# Side-chain swaps in a minibinder against a uracil-DNA glycosylase-like protein

The target was a uracil-DNA glycosylase-like domain-containing protein.

Target sequence: MTGRRPTPREREDARGRVIADLLPDPLRLLFVGINPSLWSGAVDAHYARPGNRFWPALHRAGLLPRVVDVSAGLAPADRVLLEHRGIGMTNLVARATARGDEVTPEELRAGVDRLAALVERRRPTVVAFAGITTYRIAFGRKEVERGRQAEPWHGAVVHVLPNPSGLNAHDTVDSIGLAMRAAGADARLVPPMGGHLGGRPA

Starting binder: DLDDLDVDELIAELKRRVEEGDDEGIAKLYIKAYKKAKSVEDLKKLLEIAGEVDSGEALEAKLKLEDEDDFEAYAEALRDFMNNN

Modelled complex:
Amino acid sequence: MTGRRPTPREREDARGRVIADLLPDPLRLLFVGINPSLWSGAVDAHYARPGNRFWPALHRAGLLPRVVDVSAGLAPADRVLLEHRGIGMTNLVARATARGDEVTPEELRAGVDRLAALVERRRPTVVAFAGITTYRIAFGRKEVERGRQAEPWHGAVVHVLPNPSGLNAHDTVDSIGLAMRAAGADARLVPPMGGHLGGRPA
Amino acid sequence: DLDDLDVDELIAELKRRVEEGDDEGIAKLYIKAYKKAKSVEDLKKLLEIAGEVDSGEALEAKLKLEDEDDFEAYAEALRDFMNNN
């Protein structure tokens, strides 16, 4: 259902819906989440819940020329824009759930294996994990800091982003956008920030 | 005034906002409710709310708490959730 926000009933009915990966060719920058919310499932779009900072942060990062609003779905023109820039989106588990405990450890393990195979086959320049928890699940590491990671993964540069969720009290559209811009610079979609460009006023 | 609300009222307001898709300011409201939580039941409700907004992020916290019924264990898991975002 595109063009309007889903009702609570429509969101509940979206339980179990699979949201397809967005995987342009070439794939320059791949964003990875854990699994979609019911809102995202209801409108068949990644990061669709209102208040999620993902899309405003993409614009703030310079990765998109406008703020895309997907709370009612992803318009064909916006899909073309993402594909042209080589920006992709996937999750460890593709099905939408109402509650996190509906996702099993077996599904997560399979999702990690699938992601590894996807990254090896598609060779994105950058893989950017939406939140520390997503990265910890994918790599089984407890200690991790945000930002560019030292070790490449199947040839990809790895970034750990702040969680774009509205529950993240530590970040703003601006700070998430800065993190996304660093990933985008490594993906050669935008110029590097700060000292590499002679500095910008704060 | 949100500062005058008790934990049950804060949780009810969080639930209302999340149900309506009105996530503006919910992080601050969530922190207020967490700080006023007085029981495992309060913390379980907060974990469920987190799962509705970002089901994947709440999953790690719930998995750590399997078979736990201890207030401090839940409090630590939610604190880790809020700090890791």

All structures and binding outcomes here were computed, not measured.

Round 1. The binder's serine 39 went to threonine and serine 55 to proline. Ser39 lay in a loop without steady target contact; Ser55, opening helix 4, hydrogen-bonded to target Asn35. With these swaps made, the binder was predicted to bind far better, and it became the incumbent. Pro55 rested against target Asn35 and Ser37, while Thr39 stayed unengaged. Proline often suits a helix's first turn and may have steadied this one, though neither swap was tested alone.

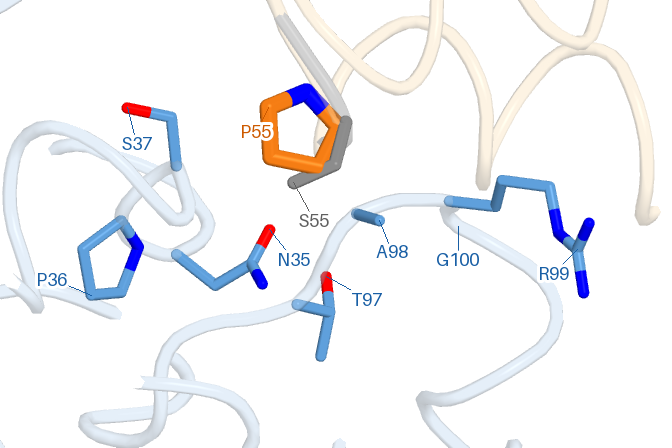
Binder serine 55 to proline near target Asn35 and Ser37, with the old side chain gray, the new one orange and target residues blue. Throughout, dashed lines are the polar contacts of just the one model drawn; a bond that most other predictions lack is treated as absent in the text.

Round 2. Binder aspartate 70, a loop residue with no lasting target contact, went to serine. The computed verdict was an improved binder, and the swap was kept. Ser70 found no partner either. Binder Lys62 gained contact with target Gly100 and binder Glu60 left target Ile137, but these shifts did not clearly explain the gain.

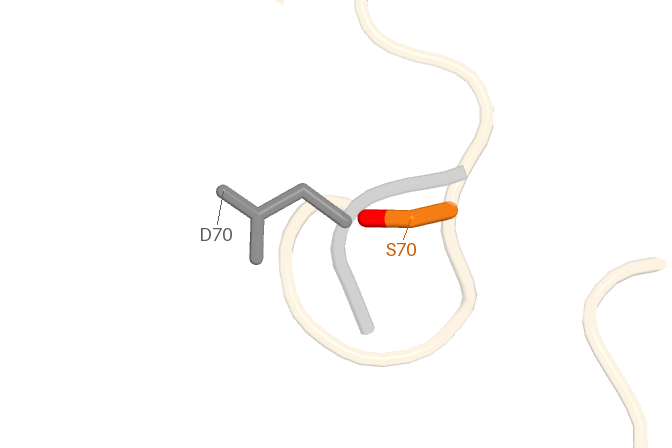
Binder aspartate 70 to serine, with no target residue close enough to draw.

Round 3. Binder aspartate 54 went to leucine and glutamate 60 to isoleucine. Loop residue Asp54 had hydrogen-bonded to target Asn163 and touched Ser165; Glu60, in helix 4, lay against target Thr133. Predicted binding trailed that of the incumbent. Leu54 touched target Ser165 and Leu167, and Ile60 touched target Thr133 and Ile137. The added nonpolar contact perhaps failed to repay the hydrogen bonds lost at position 54 and between binder Glu57 and target Thr133.

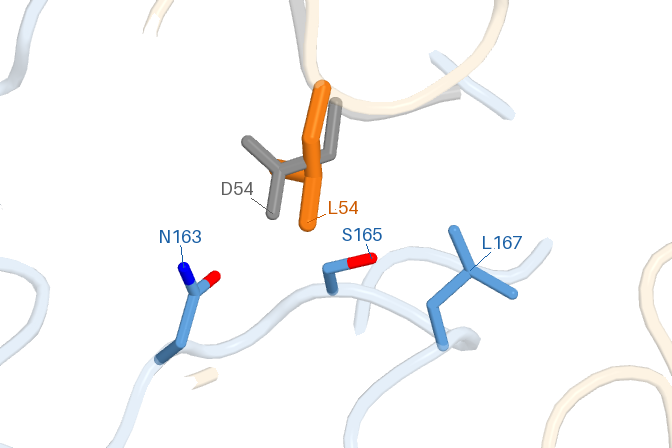
Binder aspartate 54 to leucine beside target Asn163, Ser165 and Leu167.

Round 4. Binder valine 18 went to alanine and aspartate 23 to asparagine. Both had held target Arg49, Val18 through its helix 1 backbone and Asp23 through a salt bridge from a loop. Introducing the pair brought a steep decline in predicted binding. The variant could not be placed reliably, so its contacts were unknown. Losing the charge facing Arg49 was a plausible cause, although alanine may also have loosened the fold.

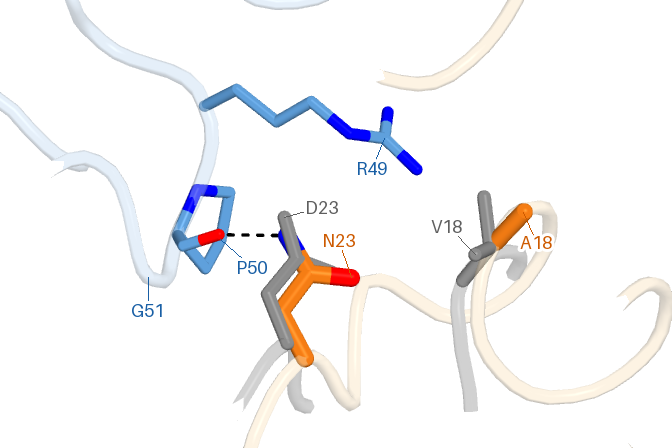
Binder valine 18 to alanine and aspartate 23 to asparagine near target Arg49, Pro50 and Gly51.

Round 5. Binder alanine 27 went to glutamate and glutamate 57 to aspartate. Ala27, in helix 2, had touched target Leu167 and Ala169; Glu57, in helix 4, hydrogen-bonded to target Thr133. So changed, the binder was expected to bind far worse. Glu27 gained a salt bridge with target Arg53, but Asp57 switched to target Asn163 and Ser165, and binder Asp54 lost its bond to Asn163. The shorter acid may have competed for its neighbour's partner.

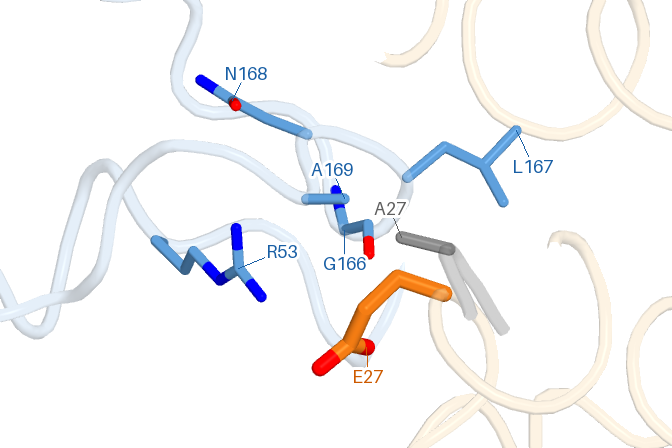
Binder alanine 27 to glutamate near target Arg53, Leu167 and Ala169.

Round 6. In binder helix 2, isoleucine 26 and alanine 27 both went to valine. Together they had covered target Gly166, Leu167 and Ala169. The modelled verdict was a badly impaired binder. Val27 kept alanine's partners, but Val26 only grazed target Leu167. Shortening one side chain while enlarging the next probably spoiled a close fit.

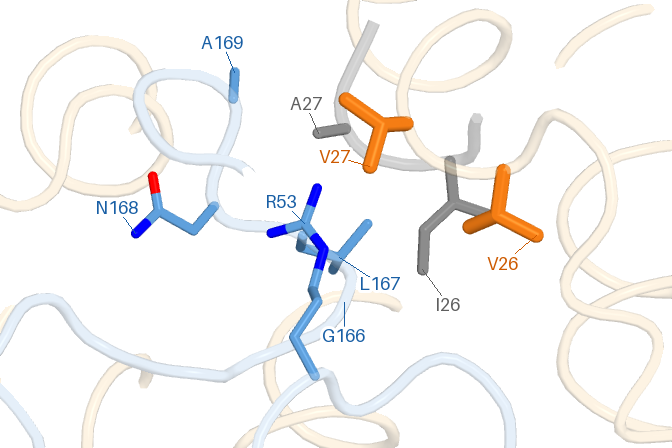
Binder isoleucine 26 to valine and alanine 27 to valine beside target Gly166, Leu167 and Ala169.

Round 7. Binder lysine 62 went to leucine and asparagine 85 to glutamate. Lys62, in helix 4, had touched target Gly100; the terminal Asn85 hydrogen-bonded to target Arg146 and Asn163. Computed binding fell far short of the incumbent's. Leu62 touched target Gly100 and Asp101, while Glu85 merely leaned on target His170. Losing the terminal hydrogen bonds seemed the likelier cause, though the swaps were not separated.

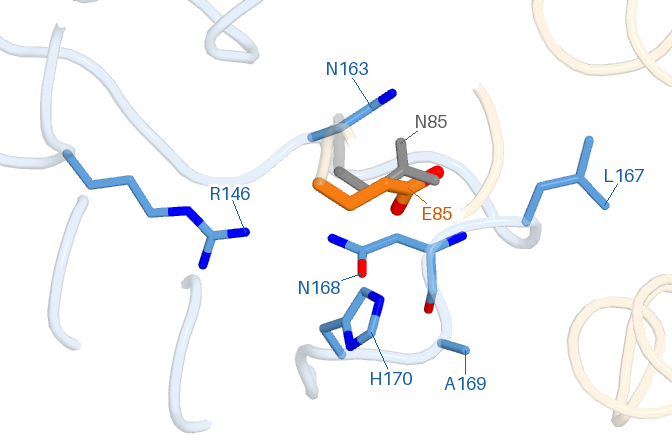
Binder asparagine 85 to glutamate near target Arg146, Asn163 and His170.

Round 8. Binder aspartate 54, the partner of target Asn163 and Ser165, went to phenylalanine. This lone swap produced a large drop in predicted binding. Phe54 left both partners for target Leu167, and binder helix 2 lost contact with target Gly166 and Ala169. A bulky ring unable to replace the hydrogen bond apparently suited this polar spot poorly.

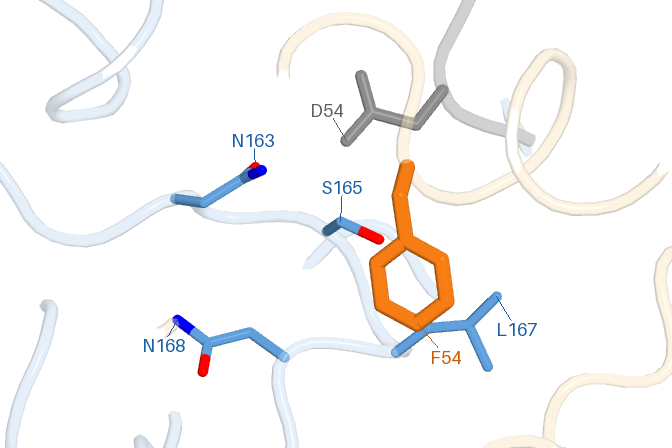
Binder aspartate 54 to phenylalanine beside target Asn163, Ser165 and Leu167.

Round 9. Binder aspartate 22, in a loop and without a steady target partner, went to glutamate. With that swap, the binder was predicted to bind worse. Glu22 also stayed unengaged, and binder Lys62 slipped off target Gly100. The contacts offered no clear explanation, though the loop may have preferred the shorter acid.

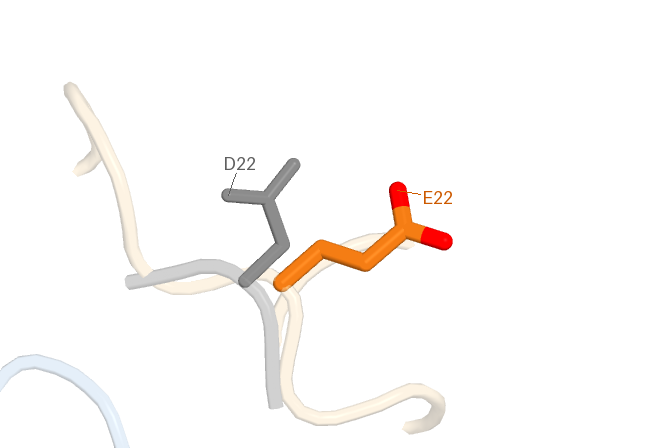
Binder aspartate 22 to glutamate, with no target residue near enough to show.

Round 10. Binder valine 18 went to isoleucine and aspartate 54 to threonine. They had hydrogen-bonded to target Arg49 and Asn163, respectively. The prediction was a much poorer binder. Ile18 kept its backbone bond, but Thr54 only brushed target Asn163, Ser165 and Leu167, and the binder shifted position. Polarity alone seemed insufficient at position 54, although Ile18 could have contributed.

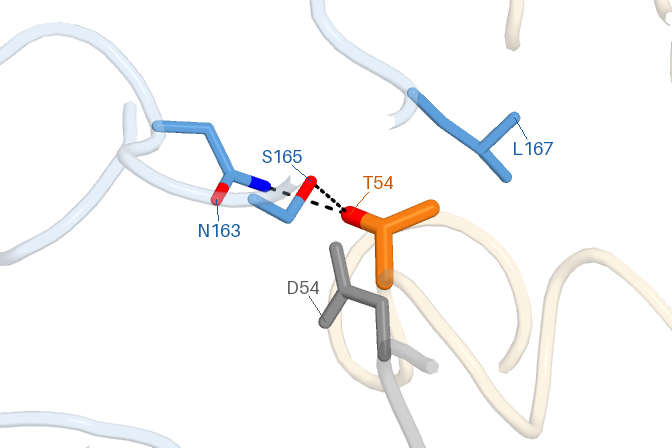
Binder aspartate 54 to threonine beside target Asn163, Ser165 and Leu167.

Round 11. Binder glutamate 52 went to glycine and phenylalanine 81 to tryptophan. Glu52, in helix 3, had skimmed target Ser37, Arg49 and Ala98; Phe81, in helix 5, pressed against target Leu167. Predicted binding lagged far behind the incumbent's, and no dependable bound arrangement emerged. Glycine may have weakened its helix, or tryptophan may have crowded Leu167.

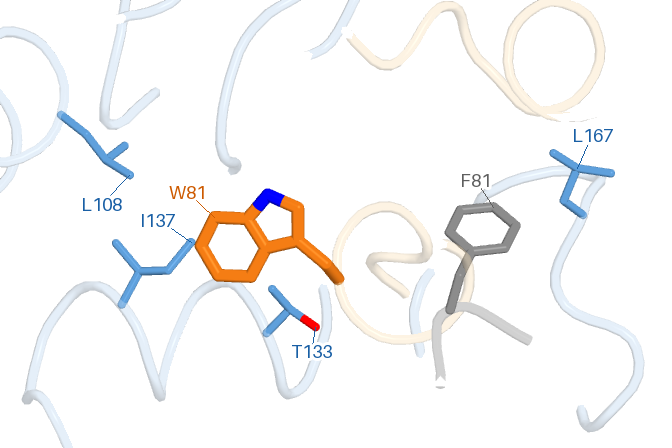
Binder phenylalanine 81 to tryptophan, overlaid on the earlier design's pose, with target Leu108, Thr133, Ile137 and Leu167.

Round 12. Binder lysine 45, in helix 3 with no regular target contact, went to alanine. Introducing it brought no appreciable shift in computed binding, and the incumbent stayed. Ala45 was likewise unengaged. Binder Lys62 again left target Gly100, suggesting that this contact mattered little.

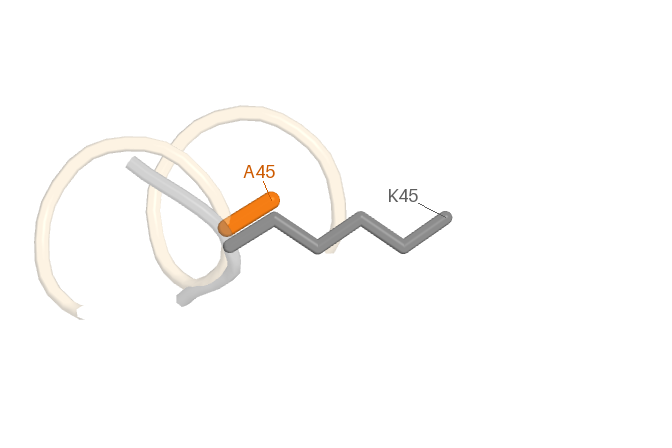
Binder lysine 45 to alanine, with no target residue within drawing range.

Round 13. Binder isoleucine 26 went to phenylalanine and asparagine 84 to glutamate. Ile26 had touched target Gly166 and Leu167; Asn84, in helix 5, hydrogen-bonded to target Arg136. With both made, the binder was expected to bind far worse. Glu84 formed a salt bridge with Arg136, but Phe26 lost Gly166. As in round 6, a misfit at position 26 was plausible but unproven.

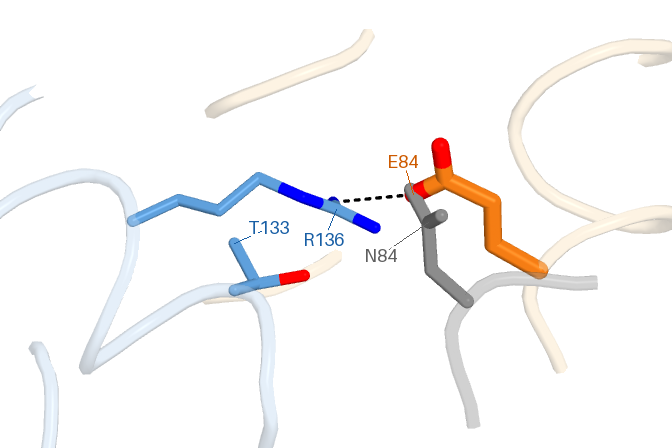
Binder asparagine 84 to glutamate near target Thr133 and Arg136.

Round 14. Binder alanine 50 went to isoleucine and glutamate 57 to aspartate. Ala50, in helix 3, had just reached target Leu167, and Glu57 bonded to target Thr133. The computed verdict was a severely impaired binder. Ile50 made fuller contact with Leu167, but Asp57 again turned to target Asn163 and Ser165 as binder Asp54 lost its bond. Repeating round 5's rearrangement with a different companion swap strengthened the suspicion against Asp57.

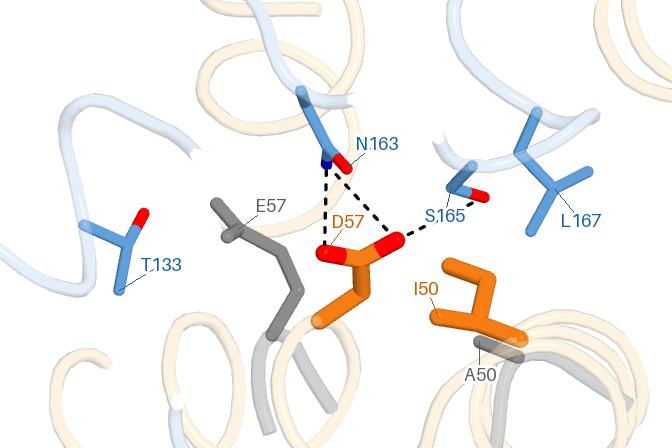
Binder alanine 50 to isoleucine and glutamate 57 to aspartate with target Thr133, Asn163, Ser165 and Leu167.

Round 15. Binder glutamate 20 went to aspartate and valine 53 to serine. Glu20, in helix 1, had grazed target Arg5; Val53, in helix 3, lay against target Arg49 and Leu167. Modelled binding fell far below the incumbent's. Asp20 brushed target Arg5 and Trp39, and Ser53 hydrogen-bonded to target Ser165. The binder moved, and its Asp23 lost the salt bridge to Arg49, possibly because valine's nonpolar support was gone.

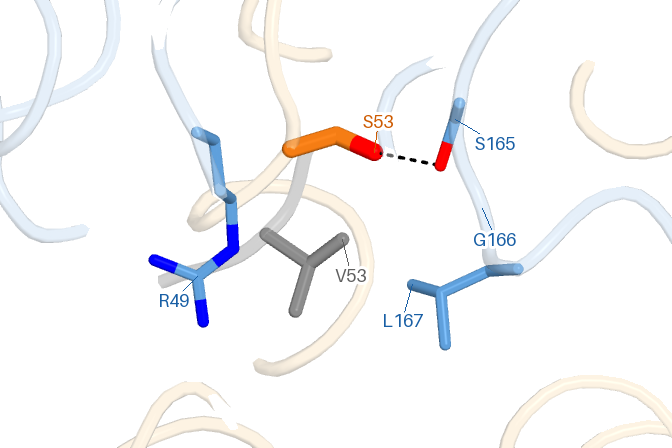
Binder valine 53 to serine near target Arg49, Ser165 and Leu167.

Round 16. Binder glutamate 20, in light contact with target Arg5, went to asparagine. The swap left predicted binding about the same and was not kept. Asn20 touched Arg5 just as lightly, so charge at this edge seemed dispensable.

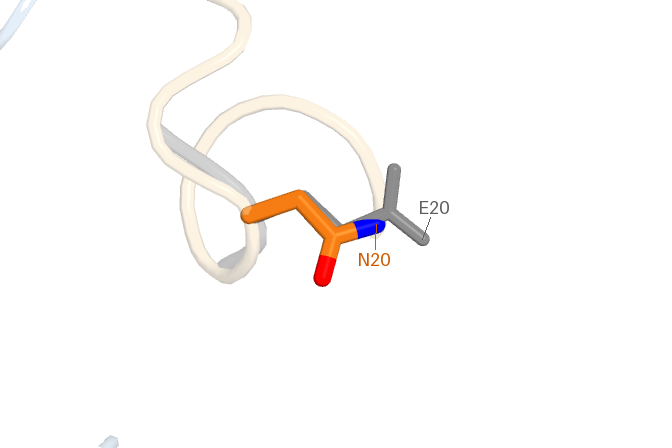
Binder glutamate 20 to asparagine, with no target residue close enough to appear.

The best design was the incumbent from round 2, carrying serine 39 to threonine, serine 55 to proline and aspartate 70 to serine. It was predicted to bind far better than the start, with a confidently modelled interface.

Final binder: DLDDLDVDELIAELKRRVEEGDDEGIAKLYIKAYKKAKTVEDLKKLLEIAGEVDPGEALEAKLKLEDEDSFEAYAEALRDFMNNN

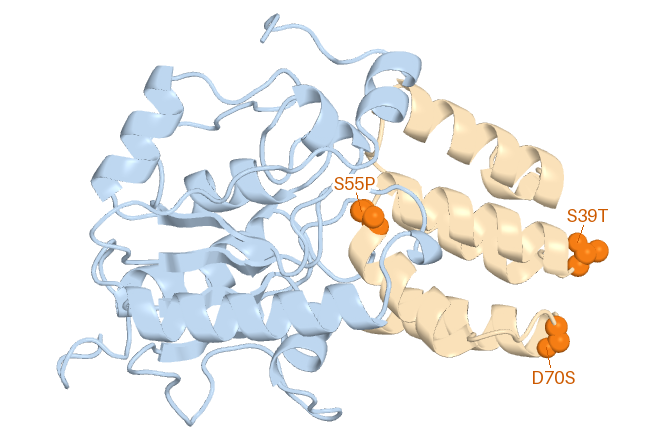
The final complex, with the target pale blue, the binder pale orange and side chains differing from the start as orange spheres.

The predictions favored a close nonpolar fit around target Leu167, supplied by binder Ile26, Ala27, Tyr30, Val53 and Phe81. Around it they favored polar side chains of particular reach: an acid at binder position 23 for target Arg49, aspartate at 54 and asparagine at 85 for target Asn163, and the longer glutamate at 57 for target Thr133. Of these, only Asp54 was tested alone. They also favored binder Pro55 against target Asn35 and Ser37, tested together with Thr39, and Ser70 and Asp22 in the binder's loops.

The changes to avoid, by these predictions, were resizing the side chains around target Leu167, making binder position 53 polar, neutralizing Asp23, replacing Asp54 or Asn85, and shortening Glu57. New salt bridges or extra nonpolar contact did not rescue variants that disturbed this arrangement.